The starting design is an antibody Fv modelled against large ribosomal subunit protein uL24B. Its heavy chain sets acidic side chains against the target's basic loops, while its light chain lays aromatic rings on the neighbouring surface.

Target: MAKQSLDVSSDRRKARKAYFTAPSSERRVLLSAPLSKELRAQYGIKALPIRRDDEVLVVRGSKKGQEGKISSVYRLKFAVQVDKVTKEKVNGASVPINLHPSKLVITKLHLDKDRKALIQRKGGKLE

Starting design: VH: QVQLVQSGAEVKKPGASVKVSCKASGYTFTDSEINWVRQAPGQGLEWMGDIYAGNGVPQYDKKFQGRVTMTRDTSISTAYMELSRLRSDDTAVYYCARSDDDEPEPPLIDVWGQGTTVTVSS VL: DIQMTQSPSFLSASVGDRVTITCRASQGVFYNLAWYQQKPEKAPKRLIYAASILDSGVPSRFSGSGSGTEFTLTISSLQPEDFATYYCQQYFYVDWTFGQGTKLEIK

Numbering is sequential along each chain. Heavy E33 and D50 form salt bridges with target R60 and K64, heavy CDR3 meets target H100 and K103, and light F92 covers target S32, A33, P34 and A47. All structures and binding outcomes here come from prediction, not measurement.

## Mutant 1

Problem: Do heavy P58→D, light I53→W and light F92→V improve complementarity with the target?

Solution: No, predicted binding worsens. The mutant cannot be placed reliably. Shrinking light F92 may sacrifice its broad packing, though light I53, which lay against target A15, and heavy P58 change too.

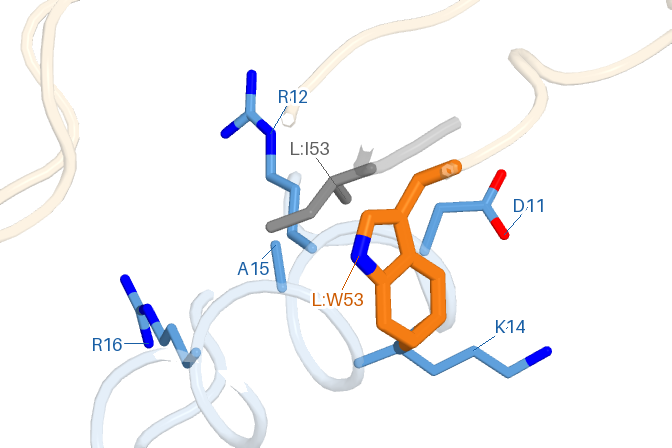
Light I53→W is shown near target K14, A15 and R16, with the old side chain gray, the new one orange and target residues blue. Only one of the repeated predictions is pictured each time, with dashes for its possible hydrogen bonds; some don't hold up in repeat predictions, and the text doesn't count them.

## Mutant 2

Problem: Do light Y91→T, F92→V and V94→W make a better or a worse binder?

Solution: A worse one, by prediction, with an uncertain pose. Light F92→V is again a suspect, but tryptophan might also crowd the spot where light V94 touches target V59 and hydrogen-bonds through its backbone to target R60.

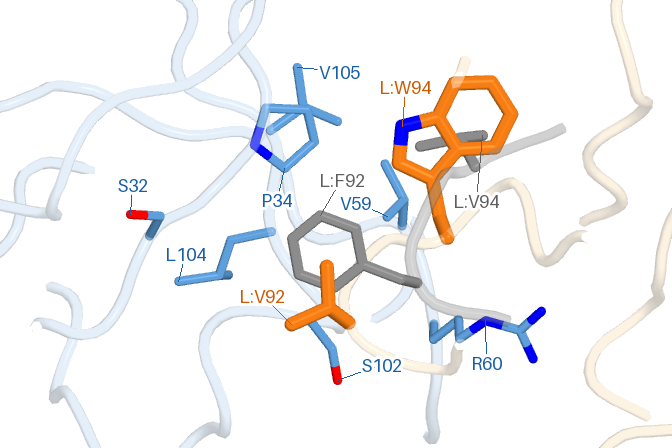
Light V94→W and F92→V are shown with target S32, P34, V59 and R60.

## Mutant 3

Problem: Up, down or flat: binding after heavy D102→E, heavy E105→L and light I53→P?

Solution: Flat, as modelled. Heavy L105 gives up a salt bridge to target R16 but rests against R16 and F20, while heavy E102 gains bridges to target R12 and R16. These changes may offset each other. Light P53 loses target A15.

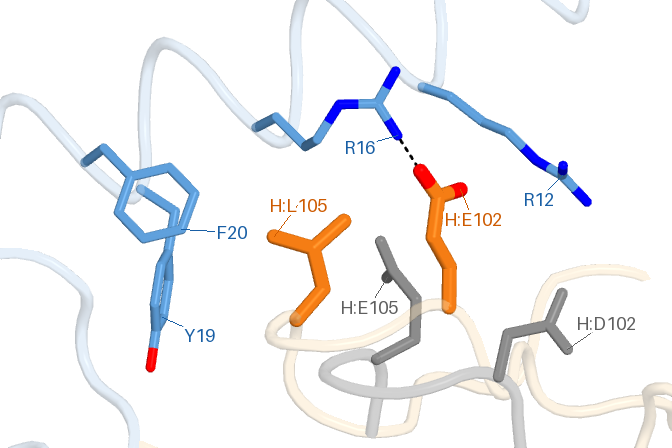
Heavy E105→L and D102→E are shown with target R12, R16 and F20.

## Mutant 4

Problem: Is a mutant with heavy E33→D, light F30→G and light I53→R at least as good as the running best?

Solution: No, it is predicted to fall far short, and no dependable pose emerges. Glycine removes the light F30 ring that covered target V29 and S32, a plausible cost that is not tested alone.

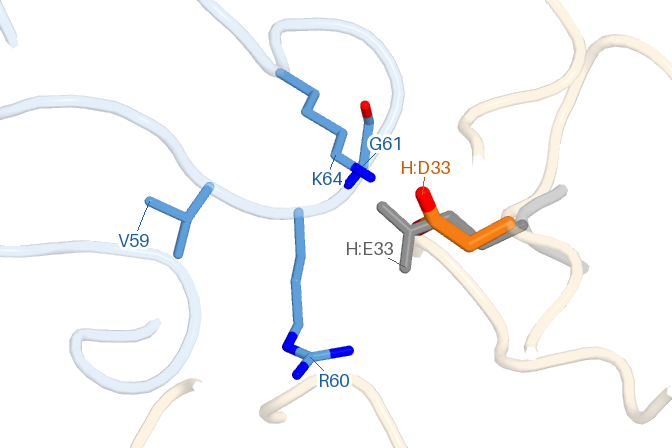
Heavy E33→D is overlaid on the earlier design's pose beside target R60, G61 and K64.

## Mutant 5

Problem: Rank heavy E33→D, heavy E103→D and light Y93→F, together, against the running best: which binds more strongly?

Solution: The mutant is predicted stronger and becomes the running best. In a shifted pose, heavy D103 touches target I97 and forms a salt bridge with K103, which the glutamate only grazed. Heavy D33 loses its salt bridges but keeps its hydrogen bond to the target G61 backbone. Light F93 retains target P34 and K46. No single mutation can take the credit.

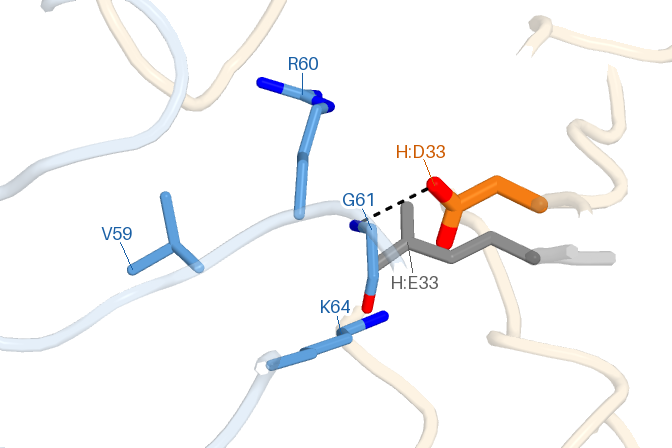
Heavy E33→D is shown with target R60, G61 and K64.

## Mutant 6

Problem: Do heavy D33→E, light Y31→F and light N32→L improve the fit?

Solution: No, computed binding worsens. Heavy E33 regains its bridge to target R60, and light F31 meets target Y19 and R27. However, the pose moves and heavy D103 leaves target I97, which may outweigh those gains.

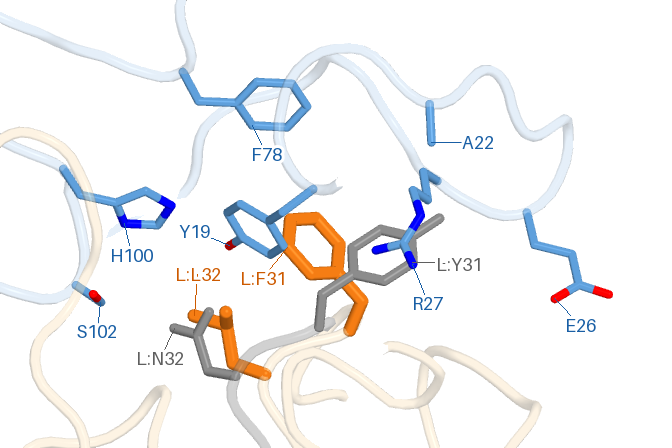
Light Y31→F and N32→L are shown with target Y19, R27, H100 and S102.

## Mutant 7

Problem: Is the binder better or worse with heavy Y52→L, E105→N and P107→N?

Solution: Far worse in the prediction, with no trustworthy pose. Heavy Y52 lay against target G61 and S62, and heavy P107 against target R60 and K103. Proline restricts the backbone, so replacing it may loosen the loop as well as cost packing.

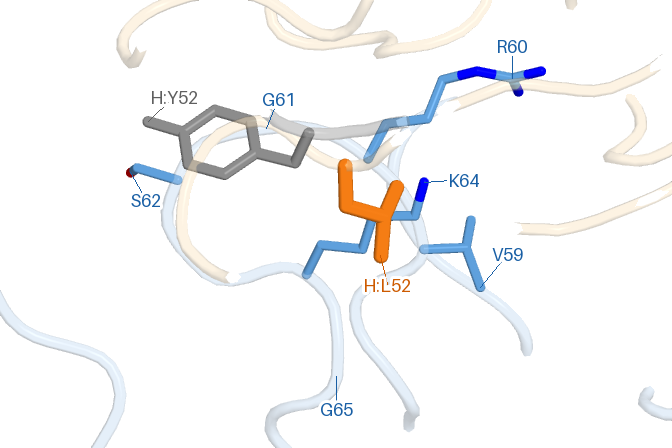
Heavy Y52→L is overlaid on the earlier design's pose beside target G61, S62 and K64.

## Mutant 8

Problem: Does binding go up, go down or stay flat after heavy V57→N, heavy D102→Y and light I53→N?

Solution: Predicted binding goes sharply down. Heavy N57 adds a hydrogen bond to the target K64 backbone, while the other two positions still make little or no contact. The pose shifts and heavy D103 loses target I97, but the contacts do not explain so large a drop.

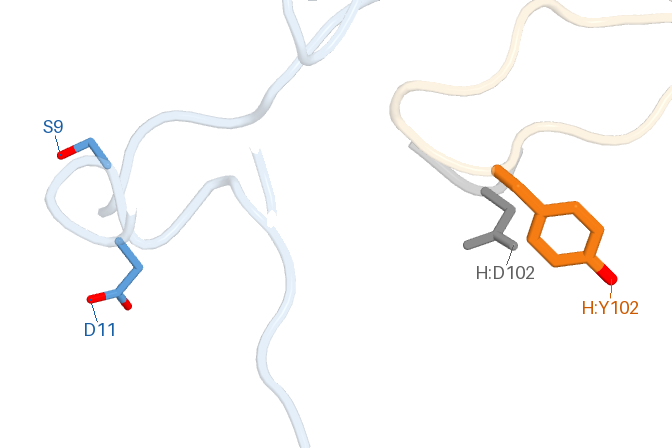
Heavy D102→Y is shown with target S9 and D11.

## Mutant 9

Problem: The bar is the running best. Does a mutant with heavy E105→D, heavy P106→D and light F93→Y clear it?

Solution: No, its computed binding falls far short, and its placement is unresolved. Heavy P106 rested on target H100, and aspartate may forfeit both that contact and the loop's stiffness.

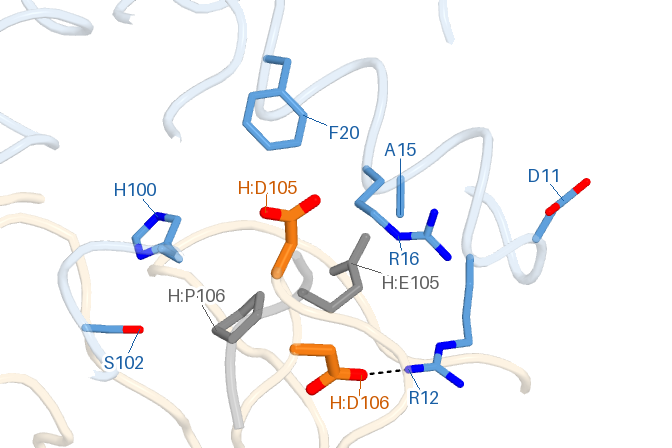
Heavy E105→D and P106→D are shown with target R16, H100 and S102.

## Mutant 10

Problem: Which binds more strongly, the running best or its mutant with heavy D103→E, E105→F and P106→N?

Solution: The running best, by a wide predicted margin. The mutant has no reliable pose. Losing heavy P106 again accompanies a large drop, although lengthening heavy D103 could also disturb its fit against target I97 and K103.

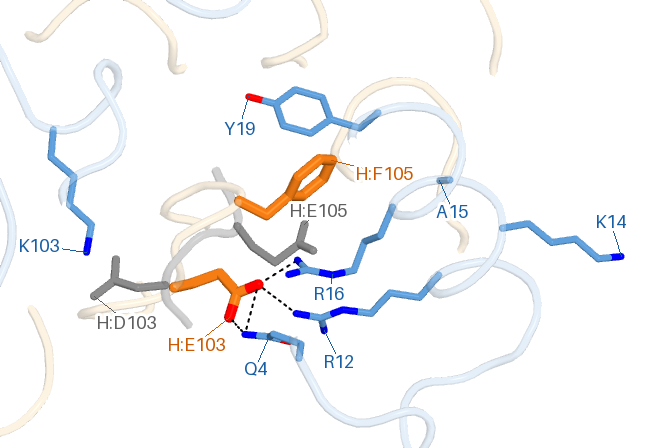
Heavy E105→F and D103→E are shown with target R16, Y19 and K103.

## Mutant 11

Problem: Do heavy D100→E, heavy P104→D and light D95→E improve complementarity?

Solution: Yes, predicted binding improves, and all three carry forward. Heavy D104 keeps the proline's contact with target N98, while heavy E100 and light E95 merely brush target K103 and R40, respectively. The benefit may be indirect: as the pose shifts, heavy D103 takes over hydrogen bonding to target S62 from heavy D101, and the heavy D102 backbone bonds to target K103.

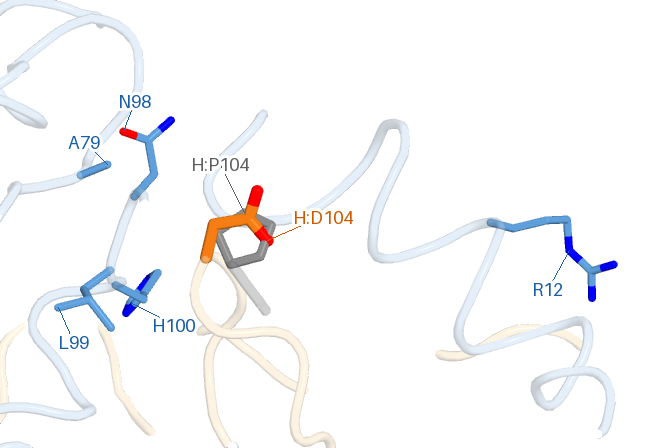
Heavy P104→D is shown with target N98, L99 and H100.

## Mutant 12

Problem: Do heavy P58→A, heavy E105→S and light I53→R yield a better or a worse binder?

Solution: A better one, as modelled, and it becomes the running best. Heavy S105 keeps a backbone hydrogen bond to target K103, heavy A58 still only grazes target K64, and light R53 loses the isoleucine's contact with target A18 and Y19. The pose shifts, but the contacts do not explain the gain.

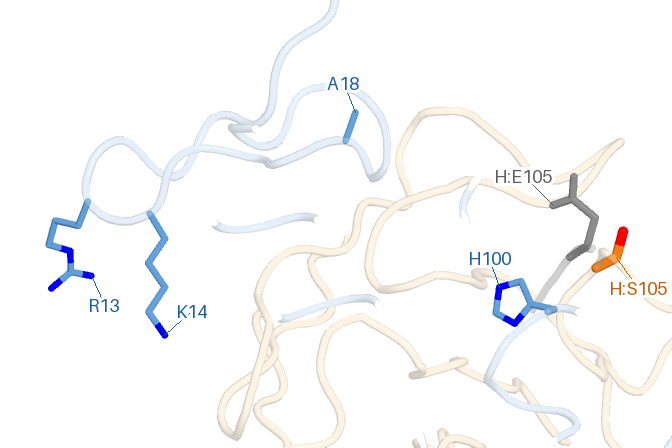
Heavy E105→S is shown with target K14, A18 and H100.

## Mutant 13

Problem: Up, down or flat: binding after heavy Y52→R, light Y31→E and light R53→K?

Solution: Flat, by prediction. Heavy R52 covers target G61, S62 and K64 as tyrosine did and adds a hydrogen bond to the G61 backbone. That may balance light E31 and F30 losing target L30. Light K53 makes no lasting contact.

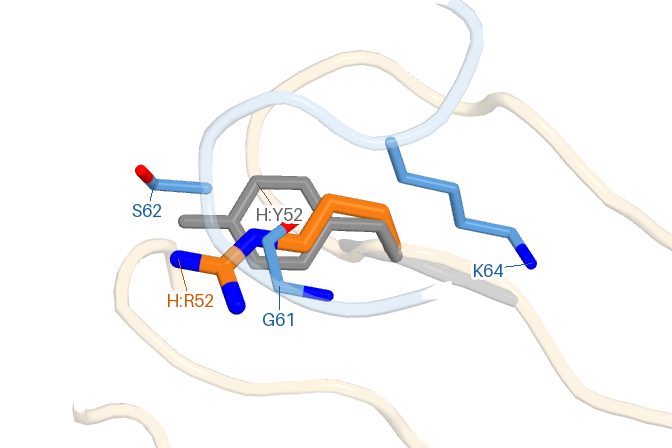
Heavy Y52→R is shown with target G61, S62 and K64.

## Mutant 14

Problem: Does a mutant with heavy D33→H, heavy S105→H and light S52→I at least match the running best?

Solution: No, it is expected to fall short. Heavy H33 adds packing against target R60 and G61, and heavy H105 reaches target R16, while light I52 stays clear. Removing an acid beside a basic loop may hurt, as may heavy P107 leaving target S102 and light F93 leaving target R40.

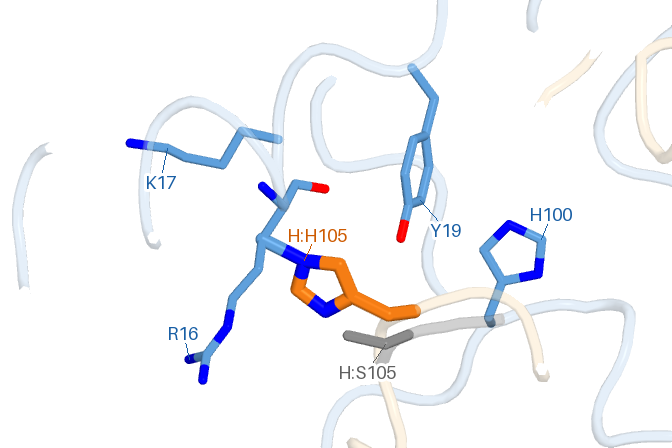
Heavy S105→H is shown with target R16, Y19 and H100.

## Mutant 15

Problem: How does a mutant with heavy Y52→N, heavy S105→N and light F30→M rank against the running best?

Solution: They look equivalent in the model. Heavy N52 touches target K64 and hydrogen-bonds to the G61 backbone, while heavy D101 now covers target G61 and S62, perhaps compensating for the missing ring. Heavy N105 keeps the bond to target K103, and light M30 retains target V29 and S32.

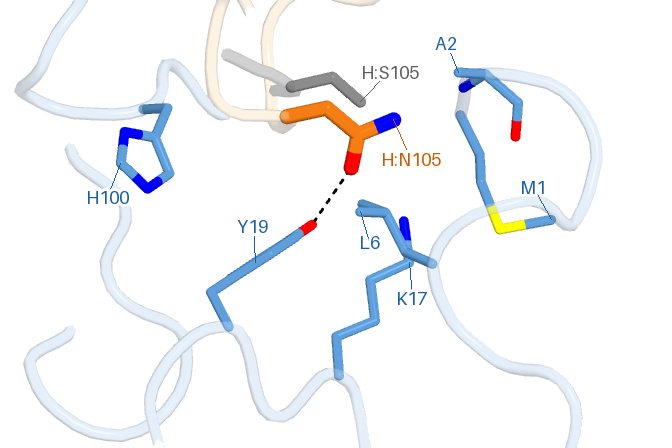
Heavy S105→N is shown with target K17, Y19 and H100.

## Mutant 16

Problem: Do heavy D104→F, light F30→I and light Y31→N improve the interface?

Solution: No, modelled binding worsens. Heavy F104 still meets target N98 and light N31 still meets target L30, but light I30 loses target S32. Hydrogen bonds from heavy D103 to the target S62 backbone and from heavy S105 to target K103 also disappear, suggesting a less well seated loop.

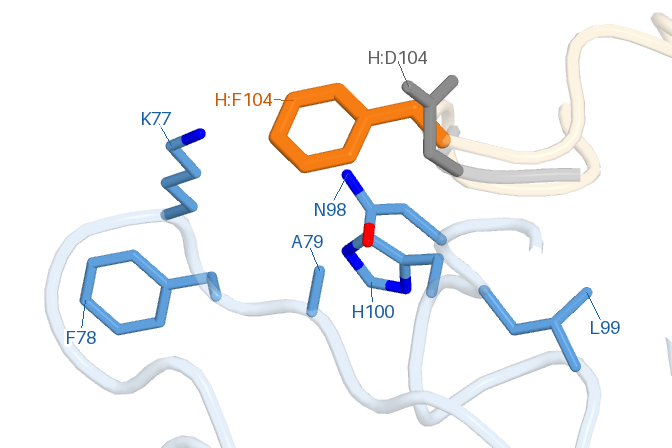
Heavy D104→F is shown with target A79, N98 and H100.

## The final design

Mutant 12 is the overall best, predicted to bind far better than the start. It carries heavy E33→D, P58→A, D100→E, E103→D, P104→D and E105→S, with light I53→R, Y93→F and D95→E.

Final design: VH: QVQLVQSGAEVKKPGASVKVSCKASGYTFTDSDINWVRQAPGQGLEWMGDIYAGNGVAQYDKKFQGRVTMTRDTSISTAYMELSRLRSDDTAVYYCARSEDDDDSPPLIDVWGQGTTVTVSS VL: DIQMTQSPSFLSASVGDRVTITCRASQGVFYNLAWYQQKPEKAPKRLIYAASRLDSGVPSRFSGSGSGTEFTLTISSLQPEDFATYYCQQYFFVEWTFGQGTKLEIK

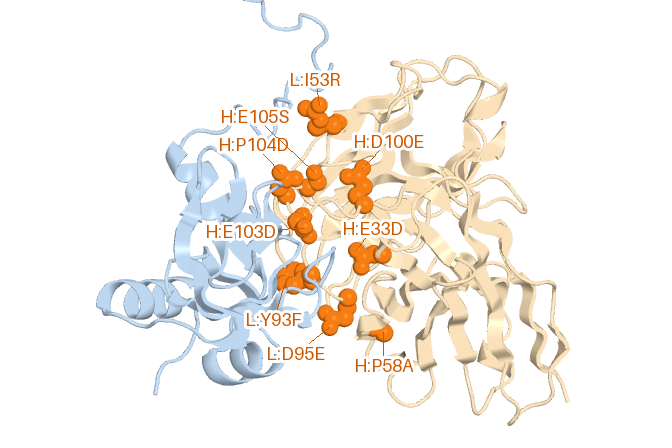
The final complex is shown with the target pale blue, the binder pale orange and side chains that differ from the start as orange spheres.

## What the target wants

The predictions favor acidic and polar groups around target R60 to K64: heavy D50 for salt bridges, and heavy D33, N55 and D103 for hydrogen bonds. Heavy position 52 packs here as tyrosine, though arginine and asparagine appear in comparable designs.

Around target H100 and K103, they favor an acidic heavy CDR3 that keeps P106 and P107. Heavy position 105 bonds through its backbone and accepts several side chains. On the light chain, they favor substantial hydrophobic groups: phenylalanine or methionine at position 30 against target V29 and S32, F92 and F93 around target P34, and V94 and W96 at target V59 and R60.

Because the mutations come in groups, the cautions are inferences. Avoid replacing heavy P106 or P107, cutting light F30 or F92 down to a small residue, and adding contacts at the cost of unseating heavy D103.